# Redesigning a minibinder against a YlxR domain-containing protein

The target was a YlxR domain-containing protein from Actinomycetes.

Target sequence: MRTCIGCRKRESAVDLLRIVARDRDAGDGSRIVVVVPDPRRRLPGRGAWLHPLSACLSQAVRRRAFGRALRVSGHLDISALEQYLENRHEHS

Starting binder sequence: QPFDYKNILIEFKSKKGIPYALFIEDGKFWLGVIEKGEKYRVLVDDDSLEYNPEKIKKAYLKYKNQ

The predicted pose of the binder on its target:
């Protein structure tokens, strides 16, 4: 059982999307934190769980849940996650 | 080698040949990754680490087998 970081409901993990934060080094001392979807649950690192629904994504953004759940700080780039949810909805 | 972090505990490659490094920075336990020419890191554990060999060994075995 896992908790969606958007709506905070407990679900079977099979119904949730795993997401992972990555710190990319730009080489000039700056870092960009990128939140990526991990639908195959194979990416290394600390993960969090989210219903693959725009409503839960919006709730997680509003609650600033990504930083706390993924134990990262600073500006978060969630564009890859947004694109994944848009593409999944389009192909479902 | 390709990783230049200051507190590298171990460098290795996964079963798929992906270069990894387990290291400590800012009191956090990290995995450094190089894929397709991009270097990034992911948090393994953000607890303050006094050295803990069990935690390091567990992380190594987990990622070595990916």
């Amino acid at each position: 059982m896992r908790t969606c970081i958007g709506c905070r409901k407990r679900e079977s993990a099979v119904d949730l999307l795993r997401i992972v934060a990555r710190d990319r080094d730009a080489g000039d001392g700056s870092r960009i934190v990128v939140v990526v979807p991990d639908p195959r649950r194979r990416l290394p690192g600390r993960g969090a769980w989210l219903h693959p629904l725009s409503a839960c994504l919006s709730q997680a953004v509003r609650r600033r849940a990504f930083g706390r759940a993924l134990r990262v700080s600073g500006h978060l780039d969630i564009s890859a996650l947004e694109q994944y949810l848009e593409n999944r909805h389009e192909h479902s | 080698q390709p990783f230049d972090y200051k507190n590298i505990l171990i460098e290795f490659k996964s079963k798929k040949g992906i270069p990894y490094a387990l290291f400590i920075e800012d009191g956090k336990f990290w995995l450094g990754v190089i894929e397709k020419g991009e270097k990034y890191r992911v948090l393994v554990d953000d607890d303050s680490l006094e050295y803990n060999p069990e935690k390091i060994k567990k992380a190594y075995l987990k990622y070595k087998n990916q």

Every structure and binding effect described here was predicted by computation rather than measured.

1. The first trial made K28D and E38D in the starting binder, the initial working design. Lys28, on strand 3, had grazed target Arg71, and Glu38, on strand 4, had formed a salt bridge with target Arg24. The variant was predicted to bind less tightly and was set aside. It had no reliable pose, so contacts could not explain why acidic side chains fared poorly beside arginines.

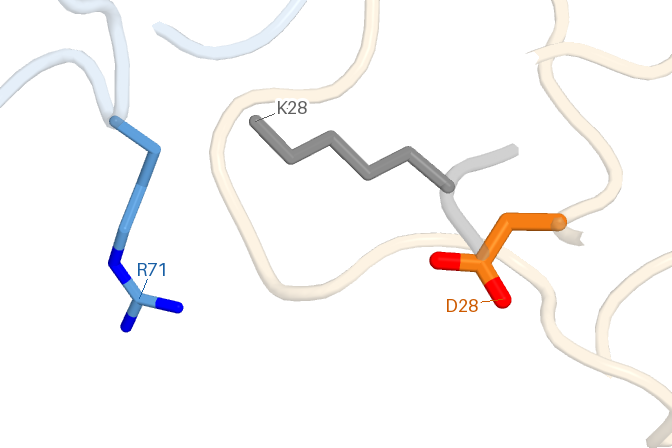
K28D overlaid on the earlier pose, with the old side chain gray, the new one orange and target Arg71 blue. Only one of the repeated predictions is pictured each time, with dashes for its possible hydrogen bonds; the text counts only contacts that most of the models share.

2. Next came Y40F, D46E and Y63H. Tyr40 had hydrogen-bonded to target Arg22 and packed against it and Arg24, Asp46 had paired with target Arg71, and Tyr63 had touched target Pro44 and hydrogen-bonded to the Gly45 backbone. The result was a predicted loss of affinity, and the working design stood. No dependable complex emerged, but removal of the Tyr40 hydroxyl was one possible cause.

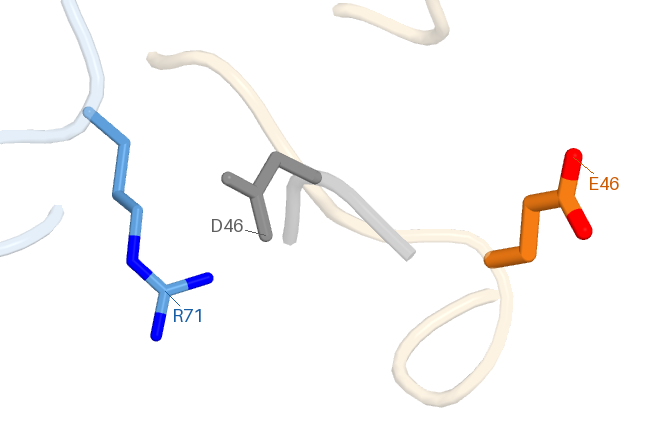
D46E overlaid on the earlier pose, with target Arg71.

3. K39H and L43V altered strand 4. Lys39 had brushed target Arg24 and Asp25, while Leu43 had packed against target Arg71 and shared a backbone hydrogen bond with target Arg46. Once these were made, the binder was expected to grip more loosely, and neither was kept. Its placement was uncertain, leaving the cause unresolved.

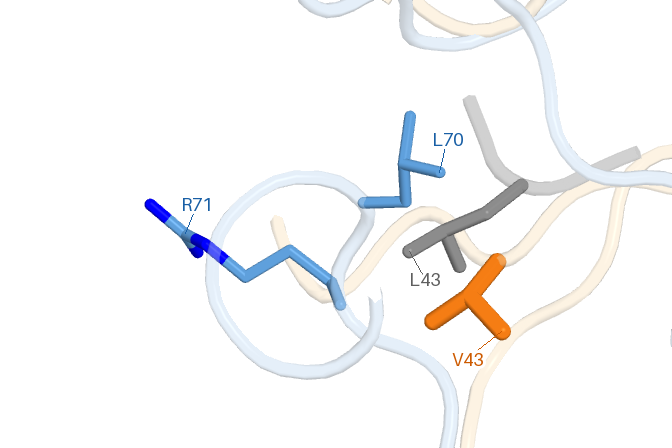
L43V overlaid on the earlier pose, with target Leu70 and Arg71.

4. F12L, N52M and K58E changed strand 1, a loop and helix 1, respectively, at positions without steady target contact. Together they greatly improved predicted binding and gave a new working design. The pose shifted, with Met52 lightly touching target Pro44 and Gly45. Binder Asp47 gained a salt bridge with target Arg71 and binder Ser48 met target Gly45, while binder Leu43 lost its contacts. The benefit may have come indirectly, through repositioning, and no single substitution could be credited.

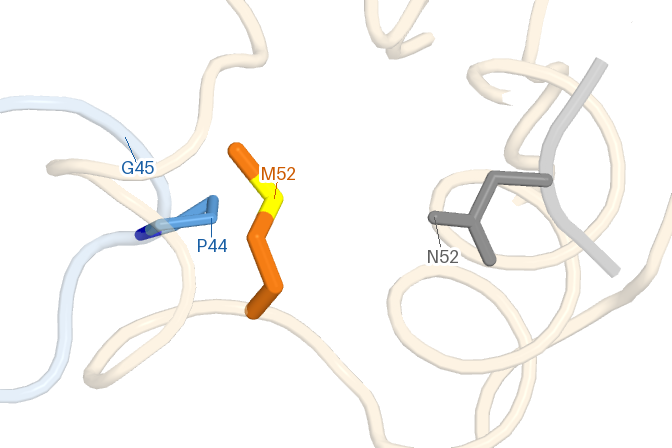
N52M with target Pro44 and Gly45, the old binder overlaid on the new pose.

5. K28D and E38D were tried again on this background. Lys28 now had no steady partner, while Glu38 still paired with target Arg24. The modelled complex was far less tight, and the pair was dropped. Without a trustworthy pose, the loss went unexplained.

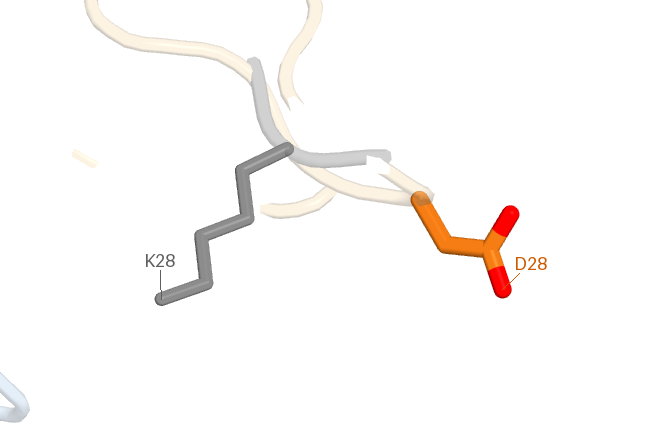
K28D overlaid on the earlier pose, with no target residue near enough to draw.

6. This trial combined W30N, L43E and D45Y. Trp30 had rested against target Asp23, binder Leu43 had lacked a steady contact, and Asp45 had formed a salt bridge with target Arg71. Predicted affinity fell sharply, so the working design stayed. Tyr45 packed against target Arg46, but Asn30 and Glu43 found no lasting partners. Binder Asp47 also lost target Arg71, and binder Tyr40 its hydrogen bond to target Arg22; the missing polar contacts probably outweighed the new packing.

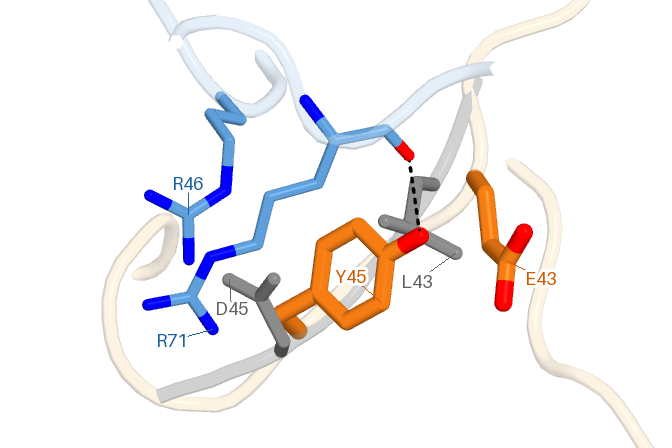
D45Y and L43E, with target Arg46 and Arg71.

7. E38D and D47E shortened one acidic side chain and lengthened another. Glu38 had paired with target Arg24, and Asp47, in a loop, with target Arg46 and Arg71. With both made, the binder was predicted to grip more tightly and became the working design. Asp38 kept its salt bridge, whereas Glu47 only skimmed Arg46. Binder Leu43 regained its backbone bond to Arg46 and its packing against Arg71, and binder Asp45 paired with Arg46. This reseating of strand 4 may have supplied the gain.

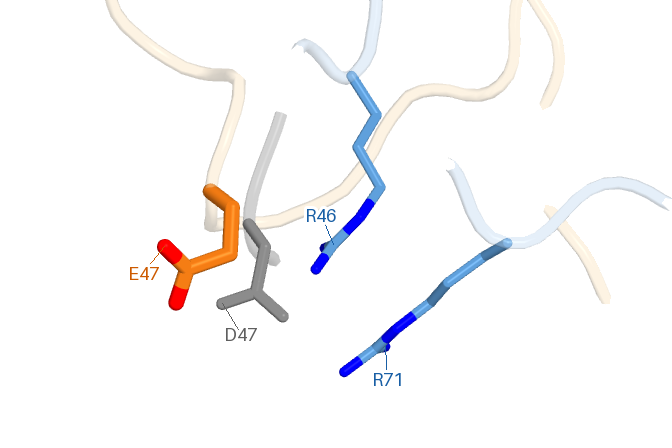
D47E, with target Arg46 and Arg71.

8. V44L, D45Q and E47K lay in the loop after strand 4. Val44 had grazed target Gly45, Asp45 had paired with target Arg46, and Glu47 had lightly touched the same arginine. The set greatly worsened predicted binding and was discarded. No reliable pose was found, but a more positive loop plausibly suited this arginine-rich surface poorly.

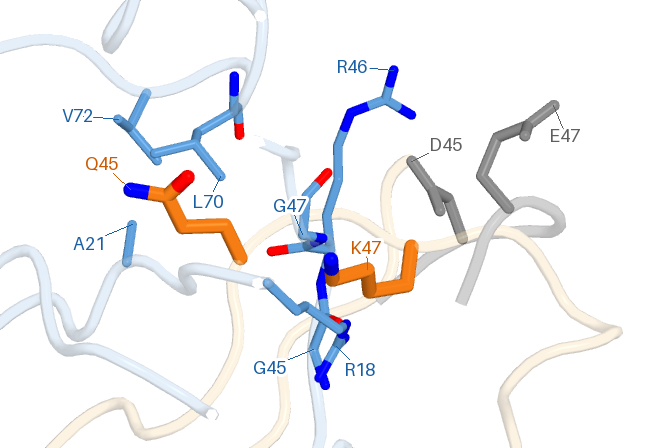
D45Q and E47K overlaid on the earlier pose, with target residues including Arg18, Gly45 and Arg46.

9. D4K, W30Y, K39P and L43P followed. Asp4 had made no steady contact, Trp30 and Lys39 had brushed target Asp23 and Arg24, respectively, and Leu43 had held target Arg46 and Arg71. The complex was predicted to be less tight, and none was retained. Pro43 packed against target Val72 instead, Pro39 still brushed Arg24, and Lys4 and Tyr30 had no lasting partners. Proline lacks an amide hydrogen and fits strands poorly, so the lost backbone bond to Arg46 probably contributed.

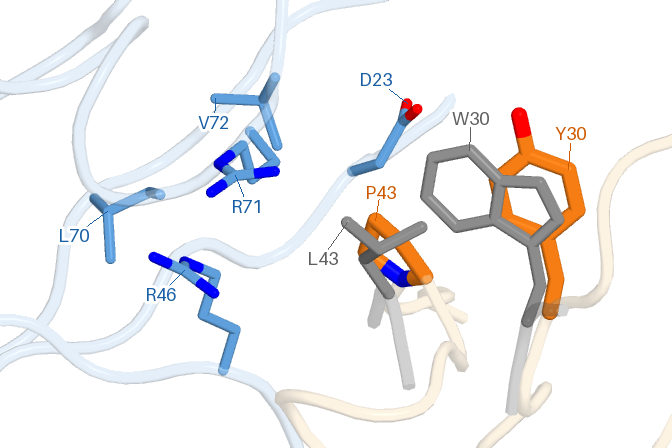
L43P and W30Y, with target Asp23, Arg46, Leu70, Arg71 and Val72.

10. This trial introduced K16E, P19Y, K28D and V44I. Lys16 and Pro19 had lacked steady contacts, Lys28 had grazed target Arg71, and Val44 had grazed target Gly45. The variant showed a predicted gain in affinity and became the working design. Asp28 formed a salt bridge with Arg71, while contacts at the other substituted positions were unchanged. Replacing a like charge with an opposite one probably helped, although the earlier losses with K28D suggested that any benefit depended on the surrounding sequence.

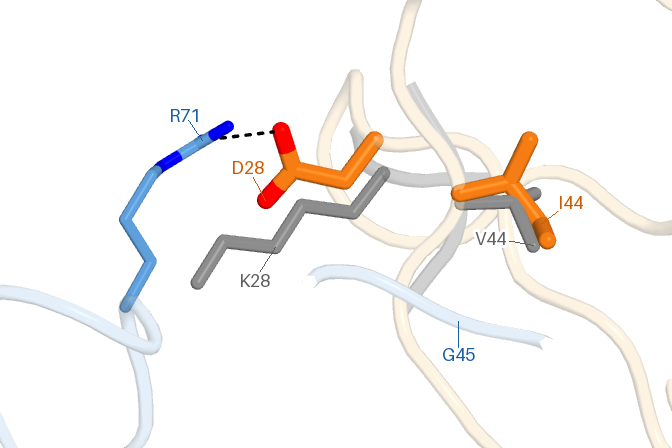
K28D and V44I, with target Gly45 and Arg71.

11. D38Q, R41Y and Y51F came next. Asp38 had paired with target Arg24. Binder Arg41 had held target Asp23 through a salt bridge and backbone bonding, despite lying near target Arg31, and binder Tyr51 had packed against target Arg18, Arg41 and Arg42. So altered, the binder was expected to grip far more loosely and was set aside. Gln38 lost contact, Tyr41 kept its backbone bond and packing, and Phe51 lost Arg42. Removing the salt bridges on strand 4 was the likeliest cost.

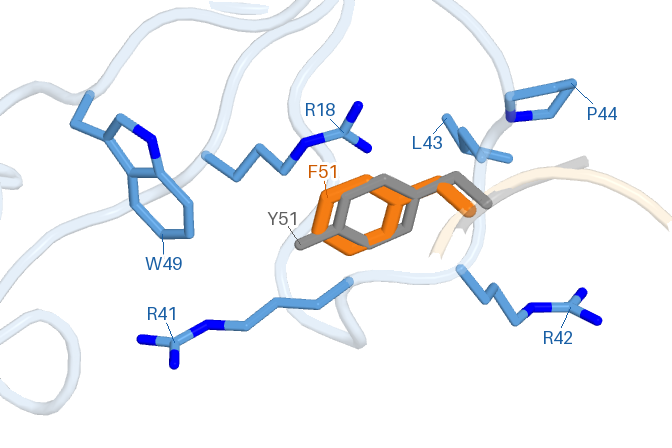
Y51F, with target residues including Arg18, Arg41 and Arg42.

12. D28I, D38G, L43E and D45E were made together. Asp28, Asp38 and Asp45 had paired with target Arg71, Arg24 and Arg46, respectively, and Leu43 had lain against Arg46 and Arg71. The combination made predicted binding much worse, and the working design stood. Glu43 formed salt bridges with target Arg46 and Arg71, and Glu45 with target Arg18 and Arg46, but Ile28 and Gly38 lost their partners. New charge pairs in one patch apparently could not replace those lost elsewhere.

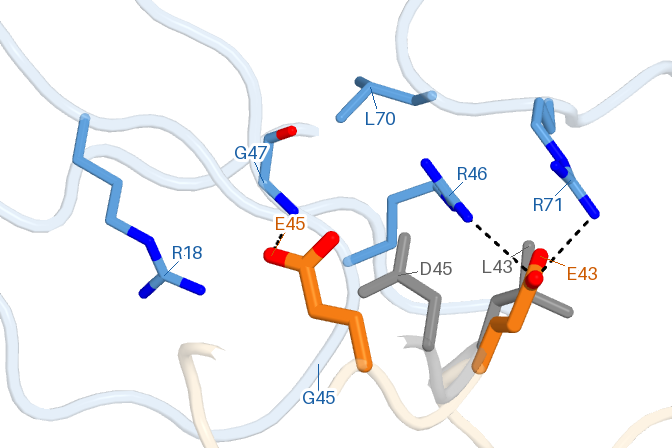
L43E and D45E, with target residues including Arg18, Arg46 and Arg71.

13. This trial made D28E, Y40D, V42L and I44Q. Asp28 had paired with target Arg71, Tyr40 had engaged target Arg22 and Arg24, Val42 had nestled against target Arg22, Pro44 and Gly45, and Ile44 had skimmed Gly45. The computed complex was far less tight, and the variant was dropped. It could not be placed reliably, though losing the aromatic ring at 40 or crowding position 42 might have disturbed strand 4.

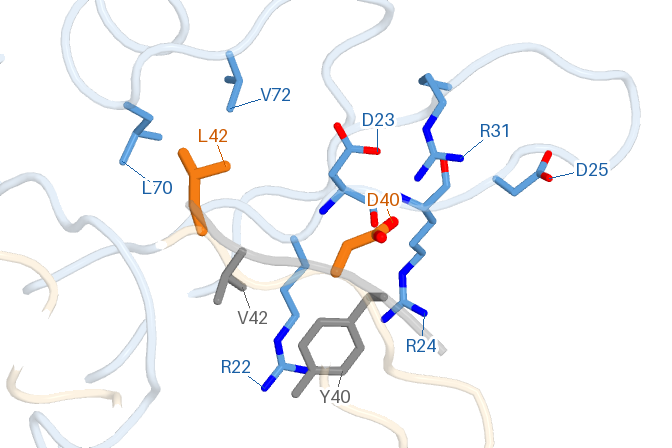
V42L and Y40D overlaid on the earlier pose, with target residues including Arg22, Asp23 and Arg24.

14. I18T, W30Y, K36N and K57R replaced residues without steady contacts, apart from a light touch between Trp30 and target Asp23. Predicted affinity was about level, so the working design was retained. None of the new side chains engaged the target steadily, which probably explained the tolerance, although some contacts shifted elsewhere.

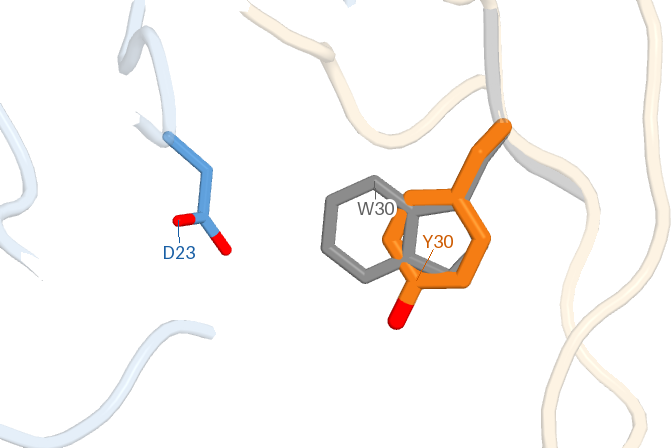
W30Y, with target Asp23.

15. D28Q, L43A, I44L and D45N were then combined. Asp28 and Asp45 had paired with target Arg71 and Arg46, respectively, Leu43 had packed against both, and Ile44 had brushed target Gly45. With these in place, the binder was expected to grip about as tightly, and the working design stayed. Gln28 hydrogen-bonded to the Arg71 backbone, Ala43 kept the backbone bond to Arg46, Asn45 packed against Arg46, and Leu44 still brushed Gly45. The backbone bond may therefore have mattered more here than the leucine side chain or the charges.

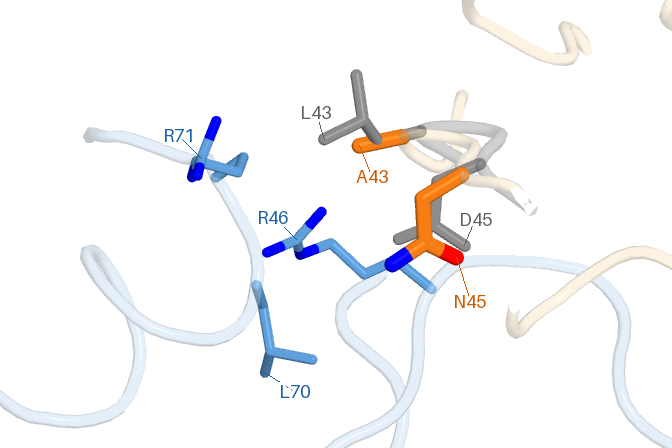
L43A and D45N, with target Arg46, Leu70 and Arg71.

16. D38A and R41T altered strand 4, where Asp38 had paired with target Arg24 and binder Arg41 with target Asp23. They greatly worsened predicted binding and were not kept. Ala38 had no steady contact, and Thr41 retained only the backbone bond to Asp23. As in trial 11, losing the salt bridges seemed to outweigh any relief of repulsion from target Arg31, though the two positions' effects could not be separated.

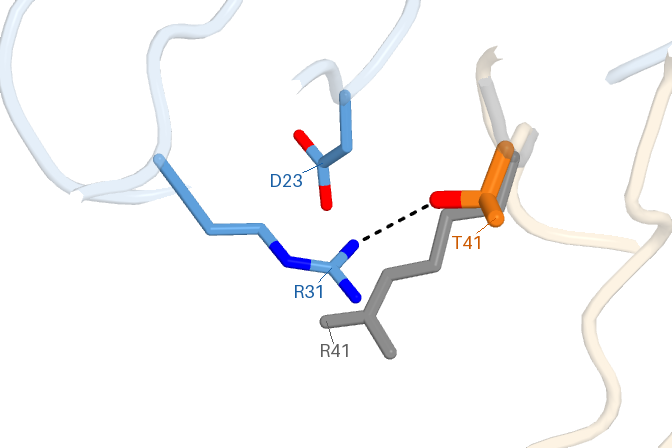
R41T, with target Asp23 and Arg31.

The best design overall came from trial 10 and was predicted to bind far better than the start, with a confidently modelled interface. It carried F12L, N52M and K58E from trial 4, E38D and D47E from trial 7, and K16E, P19Y, K28D and V44I from trial 10.

Final binder sequence: QPFDYKNILIELKSKEGIYYALFIEDGDFWLGVIEKGDKYRVLIDDESLEYMPEKIKEAYLKYKNQ

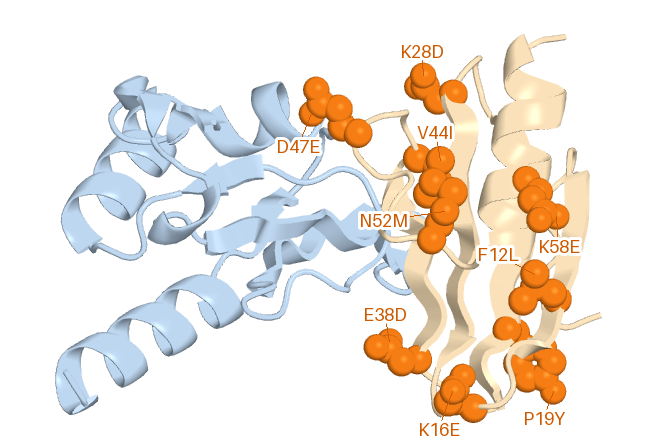
The final complex, with the target pale blue, the binder pale orange and side chains differing from the start as orange spheres.

Against this arginine-rich target, the predictions favored an interface carried by binder strand 4. It had an acid at 38 for target Arg24, tyrosine at 40 for target Arg22 and Arg24, arginine at 41 for target Asp23, and a compact hydrophobic valine at 42 against target Arg22, Pro44 and Gly45. At 43, either leucine or alanine supported backbone bonding to target Arg46. Around the strand, binder Leu31 covered target Pro44 and binder Tyr51 lay against target Arg18, Arg41 and Arg42. Aspartates at binder positions 28 and 45 met target Arg71 and Arg46, although neutral amides were tolerated in one combination, and binder Glu47 paired with target Arg2.

The predictions disfavored variants that removed the charges at 38 and 41, replaced Tyr40, put prolines in strand 4 or placed lysine at 47. Because substitutions always came in groups, these preferences remained inferences, and additional salt bridges alone did not ensure tighter predicted binding.